The target was an addiction module toxin of the bacterial HicA family.

Target sequence: MLAISPLNCLPENTPSPTAFTADGYSFTPELIRLLREAGCKFERPGKGDHDIWFSPITGVRFPVDHKIKSRHTANAVLKQAGLPKGF

Starting nanobody, numbered sequentially along the chain: QVKLQQSGGGLVQPGGSLRLSCAASESIYSSDVLGWYRQAPGNQRELVATILSSGTILYADSVKGRFTISRDNAKNTVYLQMNNLEPGDTAVYYCNLLRKLGYGNYRNYWGQGTQVTVSS

Structure prediction before any mutation:
């Protein structure tokens, strides 16, 4: 009985155009959510700006950058995990 | 141990429709990750559609808008409705169930495969 997801509890404080973060868009938080929902897990820190994850779908380890700036890169990670594009 | 029994498939003309079924020998959990994969001769197996543990559904770009993955928990069955079929959809289709066993462990279960042929 775990099928109920809460509605997005947004205080939707969408940043104003003048409040862009210095980081800009990062796909990494949403990518991590999709990976966890698919059964993937963080395994260990990598060297540099990435962590090593494991996919039980493919049985492979793959890097996930801490800050992914492009949709193409995020989808490439999903492909390594054995998943279709999510972006 | 879950066994997956596939049914459906066959020969169809372009533009036609088929519905694939994948019956599990046990109940399908809400936390299971469900998927349909396909493999054409000479190609690697590719993911076609998946239902993630949250219920989020993802499709390969090549099938978006034409294929629909669904589940019927009362019948322990996963479906793939395939509409507007094209010759490029010709492949053996496999269902997959990924189950969390606990402590970070998972088990993959695969169906036996079902041939889909779209005549040109």
């Amino acid at each position: 009985m775990l099928a109920i997801s809460p509605l997005n509890c947004l205080p939707e404080n969408t940043p104003s155009p003048t409040a862009f973060t210095a980081d800009g868009y990062s796909f990494t938080p949403e990518l991590i959510r999709l990976l966890r929902e698919a059964g993937c897990k963080f395994e260990r820190p990598g060297k540099g700006d990435h962590d090593i994850w494991f996919s039980p779908i493919t049985g492979v380890r793959f890097p996930v950058d801490h800050k992914i700036k492009s949709r193409h890169t995020a989808n490439a990670v999903l492909k390594q995990a054995g998943l279709p594009k999510g972006f | 141990q879950v066994k997956l029994q596939q049914s459906g498939g066959g020969l169809v003309q372009p533009g036609g429709s088929l519905r694939l079924s994948c019956a599990a020998s046990e109940s399908i959990y809400s936390s299971d990750v469900l998927g349909w994969y396909r493999q054409a001769p000479g190609n690697q197996r590719e993911l076609v559609a998946t239902i993630l543990s949250s219920g989020t559904i993802l499709y390969a770009d090549s099938v978006k808008g034409r294929f629909t993955i669904s589940r019927d928990n009362a019948k322990n069955t996963v479906y793939l409705q395939m509409n507007n079929l094209e010759p490029g959809d010709t492949a053996v289709y496999y269902c997959n169930l990924l189950r969390k066993l606990g402590y970070g462990n998972y088990r993959n279960y695969w169906g036996q495969g079902t041939q889909v042929t779209v005549s040109s």

All structures and binding outcomes here were predicted by computer rather than measured.

The first mutant carried L58I in CDR2, where the binder's Leu58 rested against the target's Pro84. Predicted binding was reduced, and the starting design remained the running best. The mutant could not be placed reliably on the target. Isoleucine is just as hydrophobic but branches closer to the backbone, so shape probably mattered.

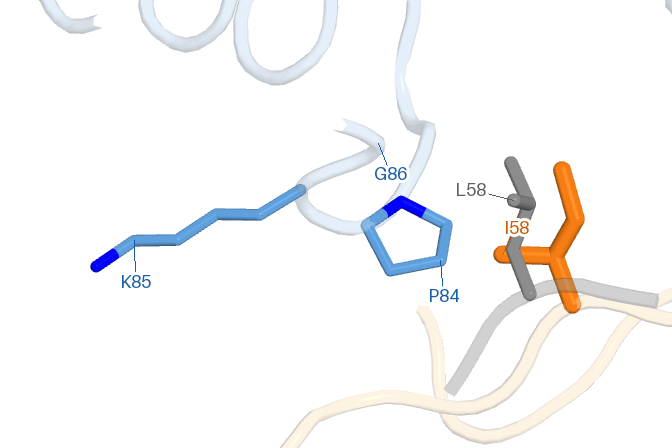
L58I beside the target's Pro84, Lys85 and Gly86, with the old side chain gray, the new one orange and target residues blue. Only one of the repeated predictions is pictured each time, with dashes for its possible hydrogen bonds; some don't hold up in repeat predictions, and the text doesn't count them.

Next came V33T in CDR1 with L58K. Val33 had touched the target's Ala38, and Leu58 its Pro84. The pair was predicted to be strongly deleterious and was dropped. No dependable complex emerged. Both mutations brought polar groups to nonpolar contacts, and either could have been responsible.

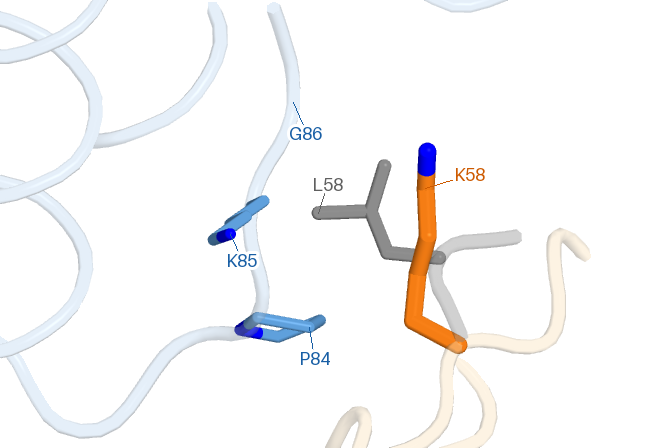
L58K with the target's Pro84, Lys85 and Gly86.

S54N and L98A altered Ser54, which hydrogen-bonded to the target's Glu37, and Leu98 in CDR3, which lay against its Pro56. This mutant was predicted to bind far more weakly than the running best. Its placement was uncertain, though alanine may have been too short to cover the proline.

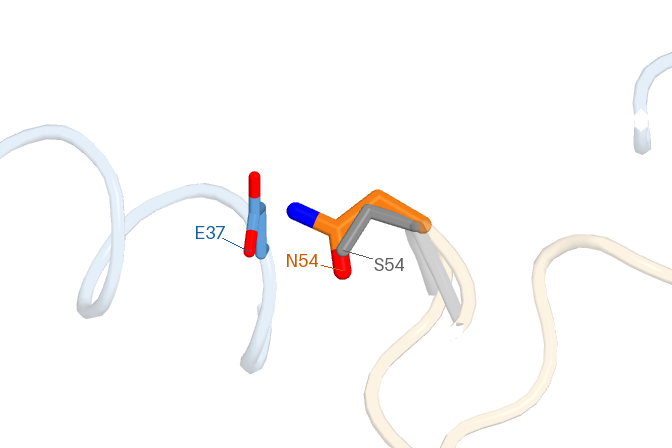
S54N and the target's Glu37, with the mutant overlaid on the earlier pose.

T50V replaced a CDR2 threonine that contacted the target's Pro84. Predicted binding was essentially unchanged, so Thr50 stayed. Valine, nearly identical in shape, made the same contact, suggesting that the hydroxyl contributed little.

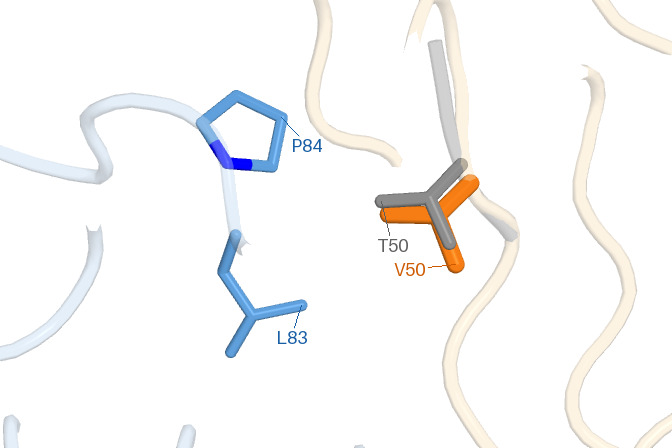
T50V with the target's Leu83 and Pro84.

S54H, L58R and Y106N changed the binder residues touching, respectively, the target's Glu37, its Pro84, and its Gly39 and Pro56. Together they were predicted to be highly deleterious and were discarded. No clear binding arrangement was found. Replacing leucine and an aromatic ring with polar side chains plausibly cost nonpolar contact.

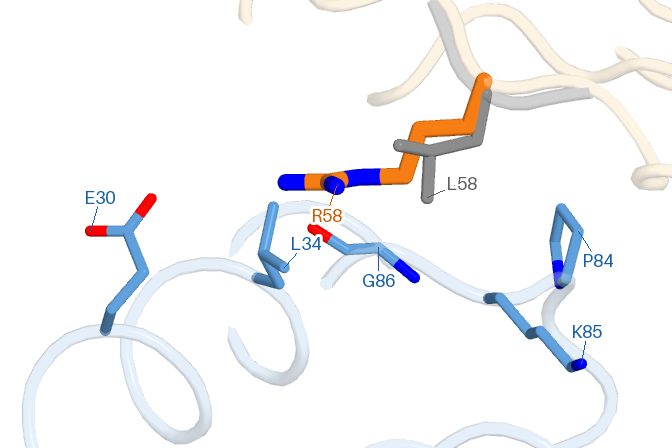
L58R overlaid on the earlier pose, with the target's Glu30, Leu34, Pro84, Lys85 and Gly86.

S53K changed a CDR2 serine that hydrogen-bonded to the backbone of the target's Glu37 through both its own backbone and its side chain. Predicted binding was greatly improved, and this mutant became the running best. Lys53 kept the backbone-to-backbone bond and lay against Glu37. Its positive charge may have suited that acidic neighbor, although no salt bridge appeared. The gain came despite lost hydrogen bonds from the binder's Gly104 and Asn108 to the target's Lys41 and Pro56.

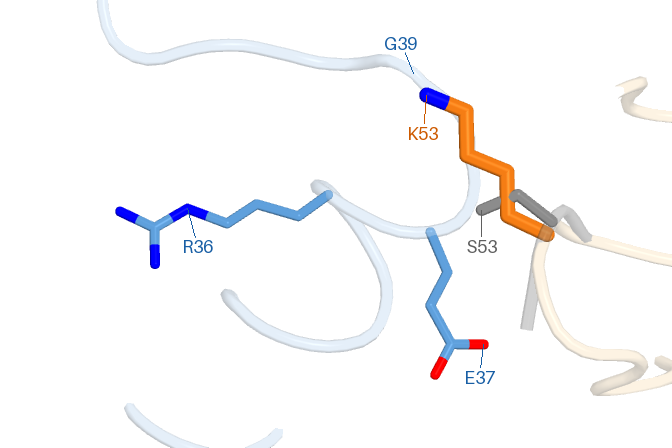
S53K with the target's Arg36, Glu37 and Gly39, the old binder overlaid on the new pose.

K53H replaced that lysine beside the target's Glu37, while I57L changed the binder's Ile57, which had no consistent target contact. The mutant was predicted to bind much more weakly and was set aside. Its position on the target was unresolved. Histidine is shorter and mostly uncharged, which could explain the loss, but I57L might also have disturbed CDR2.

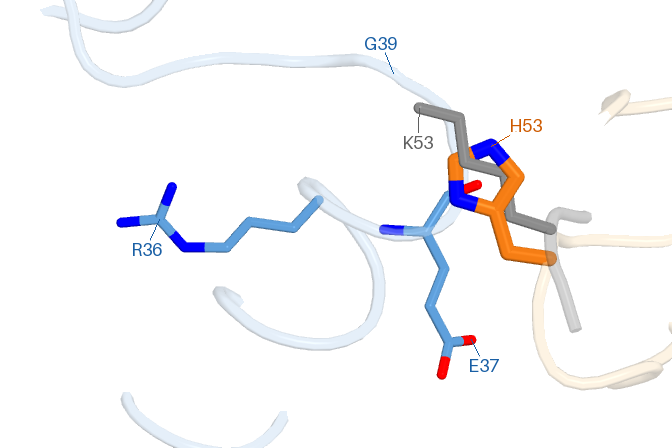
K53H with the target's Arg36, Glu37 and Gly39.

S54L was paired with Y106W. By now Ser54 lacked a stable contact, while Tyr106 in CDR3 covered the target's Gly39 and Pro56. The pair was predicted to be beneficial and joined the running best. Leu54 leaned on the target's Glu37, and the binder's Thr56 gained a backbone hydrogen bond to it. Trp106 kept tyrosine's partners, perhaps covering them better with its broader ring system.

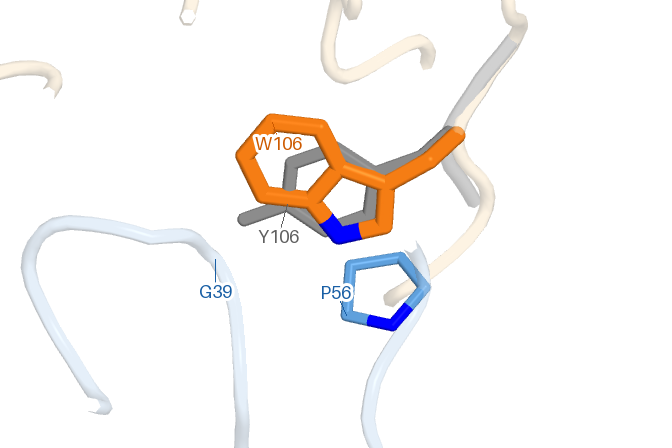
Y106W with the target's Gly39 and Pro56.

T50N, L54F and L98V affected the binder's contacts with the target's Pro84, Glu37 and Pro56, respectively. Predicted binding was sharply reduced, and none was kept. With no trustworthy complex to inspect, added polarity at 50, bulk at 54 and shorter reach at 98 all remained possible causes.

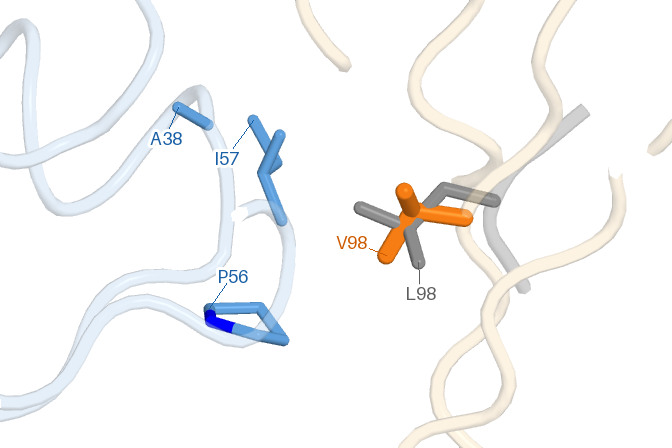
L98V with the target's Ala38, Pro56 and Ile57.

L54G removed the side chain leaning on the target's Glu37. It was predicted to be neutral, and Leu54 was retained. Gly54 made no lasting contact, and the binder's Thr56 lost its backbone bond to Glu37. Those interactions thus seemed dispensable, hinting that Trp106 had supplied much of the earlier pair's benefit.

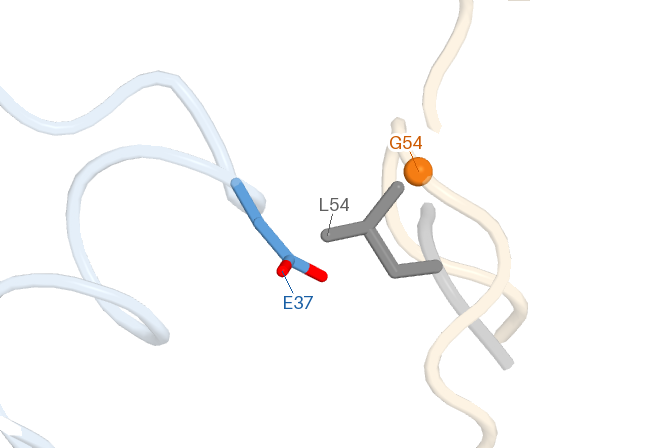
L54G with the target's Glu37.

V33I, N105E and N108H came together. Val33 touched the target's Ala38; in CDR3, Asn105 had no regular partner and Asn108 only grazed the target's Pro56. This mutant was predicted to bind more tightly and became the running best. Ile33 stayed on Ala38, and Glu105 found no steady partner. His108 hydrogen-bonded to the backbone of the target's Pro56 and Ile57 and rested against the latter, which the binder's Leu98 now also reached. The binder's Leu47 lost contact with the target's Leu83. The closer engagement around His108 offered a plausible explanation, but no mutation was tested alone.

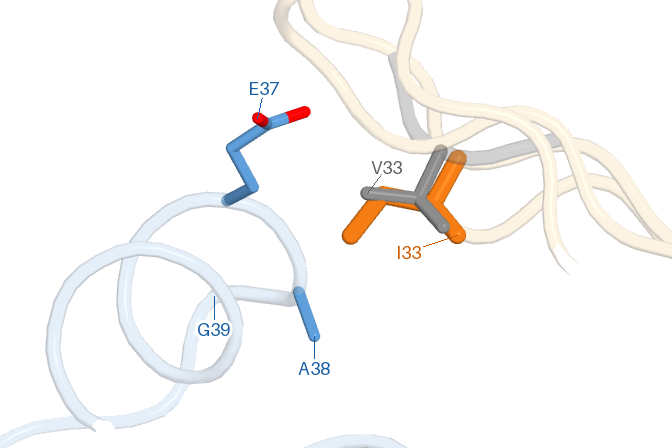
V33I with the target's Glu37, Ala38 and Gly39.

K53Y, T56V and Y59M all lay in CDR2. Lys53 and Thr56 hydrogen-bonded to the target's Glu37, while Tyr59 brushed its Pro84 and Lys85. The combination was predicted to be strongly deleterious and was not kept. Tyr53 preserved lysine's contacts, and Met59 still skimmed Pro84. Val56 touched Glu37 without hydrogen bonding, and the binder's Leu54 lost its backbone bond to that residue. The glutamate had probably been left with too few polar partners and without a helpful positive charge.

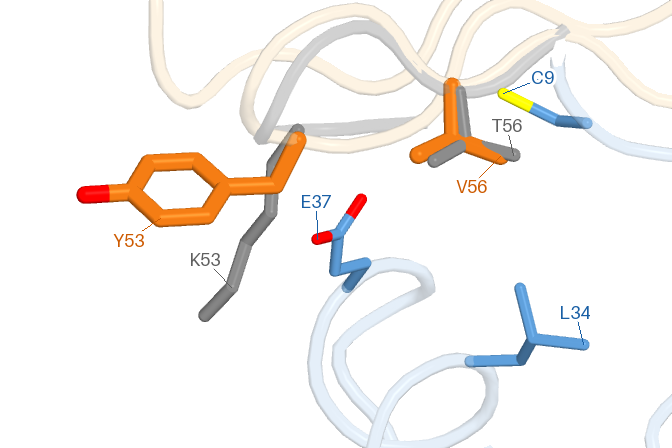
T56V and K53Y with the target's Cys9, Leu34 and Glu37, the old binder overlaid on the new pose.

In the mutant with T50Y, L54I and L98I, the original Thr50 had lightly touched the target's Leu83 and Pro84, Leu54 had engaged Glu37, and Leu98 had met Pro56 and Ile57. Predicted binding was much reduced, leaving the running best in place. No convincing arrangement emerged. Tyrosine may have crowded the interface, or the isoleucines may have fitted poorly.

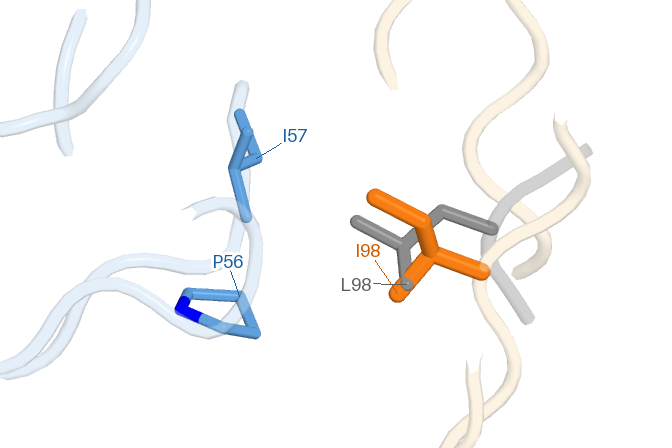
L98I with the target's Pro56 and Ile57.

G104M added a side chain where a CDR3 glycine had just reached the target's Lys41. The mutation was predicted to be neutral and was not adopted. Met104 settled against Lys41, a reminder that added contact need not improve predicted binding.

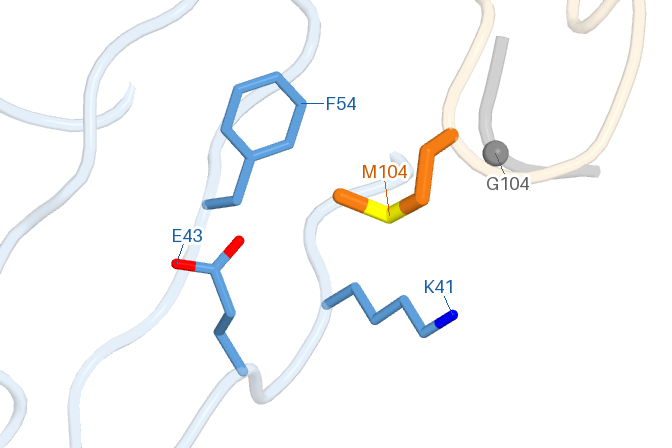
G104M with the target's Lys41, Glu43 and Phe54.

I33E and L98F replaced the binder residues lying against the target's Ala38 and against its Pro56 and Ile57. This mutant was predicted to bind far more weakly and was dropped. It could not be positioned with confidence. Burying a charge beside alanine would be costly, and phenylalanine may have been too bulky.

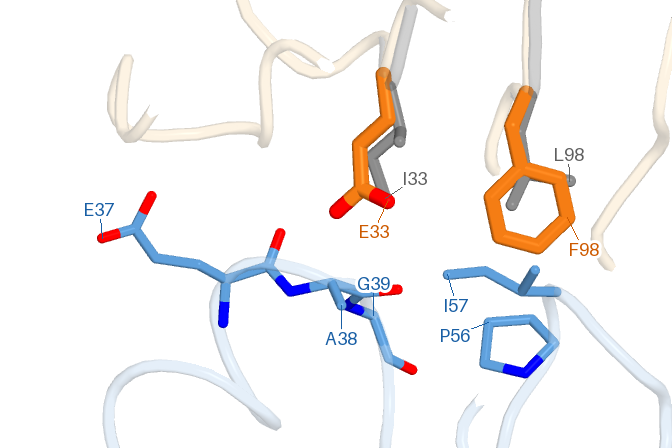
I33E and L98F overlaid on the earlier pose, with the target's Glu37, Ala38, Gly39, Pro56 and Ile57.

L52Q and I57V changed the binder's Leu52, which rested on the target's Glu37 and Ala38, and its Ile57, still without a steady contact. Predicted binding was severely reduced, and neither was kept. The complex was poorly defined. A polar amide at a hydrophobic contact seemed the likelier cause, although I57V could not be excluded.

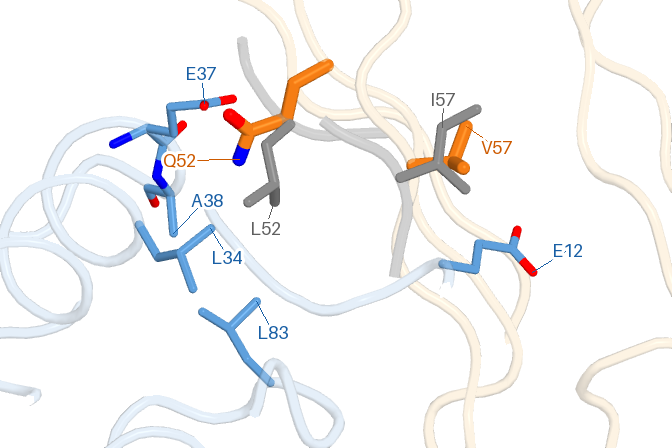
L52Q and I57V overlaid on the earlier pose, with the target's Glu12, Leu34, Glu37, Ala38 and Leu83.

The best design overall carried V33I, S53K, S54L, N105E, Y106W and N108H. It had a confidently modelled interface and was predicted to bind far more tightly than the starting nanobody.

Final sequence: QVKLQQSGGGLVQPGGSLRLSCAASESIYSSDILGWYRQAPGNQRELVATILKLGTILYADSVKGRFTISRDNAKNTVYLQMNNLEPGDTAVYYCNLLRKLGYGEWRHYWGQGTQVTVSS

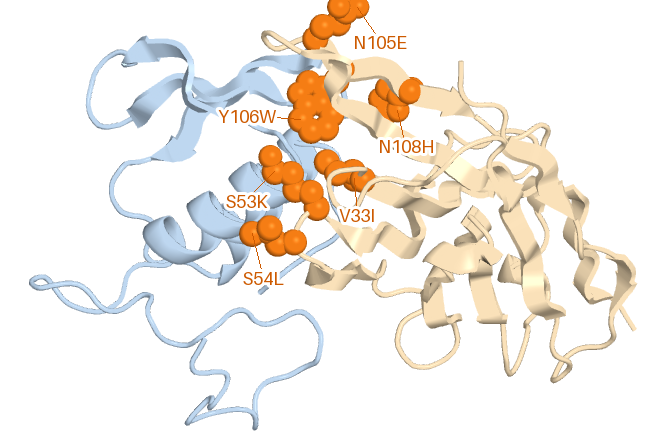
The final complex, with the target pale blue, the binder pale orange and the side chains that differ from the start as orange spheres.

The predictions favored a binder that combined polar contacts at the target's helical Glu37 with nonpolar cover nearby. Glu37 was served by Lys53, the only mutation predicted to help on its own, and by hydrogen bonds from CDR2, including Thr56. The target's Ala38 was covered by hydrophobic Ile33 and Leu52. Around the target's Gly39, Pro56 and Ile57, the favored set was leucine at 98, a large aromatic at 106 and histidine at 108, bonding to the exposed backbone. The target's Leu83–Pro84 patch was met by Leu58 and framework Leu47, beside a salt bridge from the binder's Asp61 to the target's Lys85. Neither Leu47 nor Asp61 was varied.

Valine at binder position 50, glycine at 54 and methionine at 104 were tolerated without predicted gain. The predictions argued against replacing Leu58, even with isoleucine. Less certainly, because these mutations came in groups, they disfavored polar or charged residues at 33, 52 and 106, reshaping Leu98, and stripping the charge and hydrogen bonds from around the target's Glu37.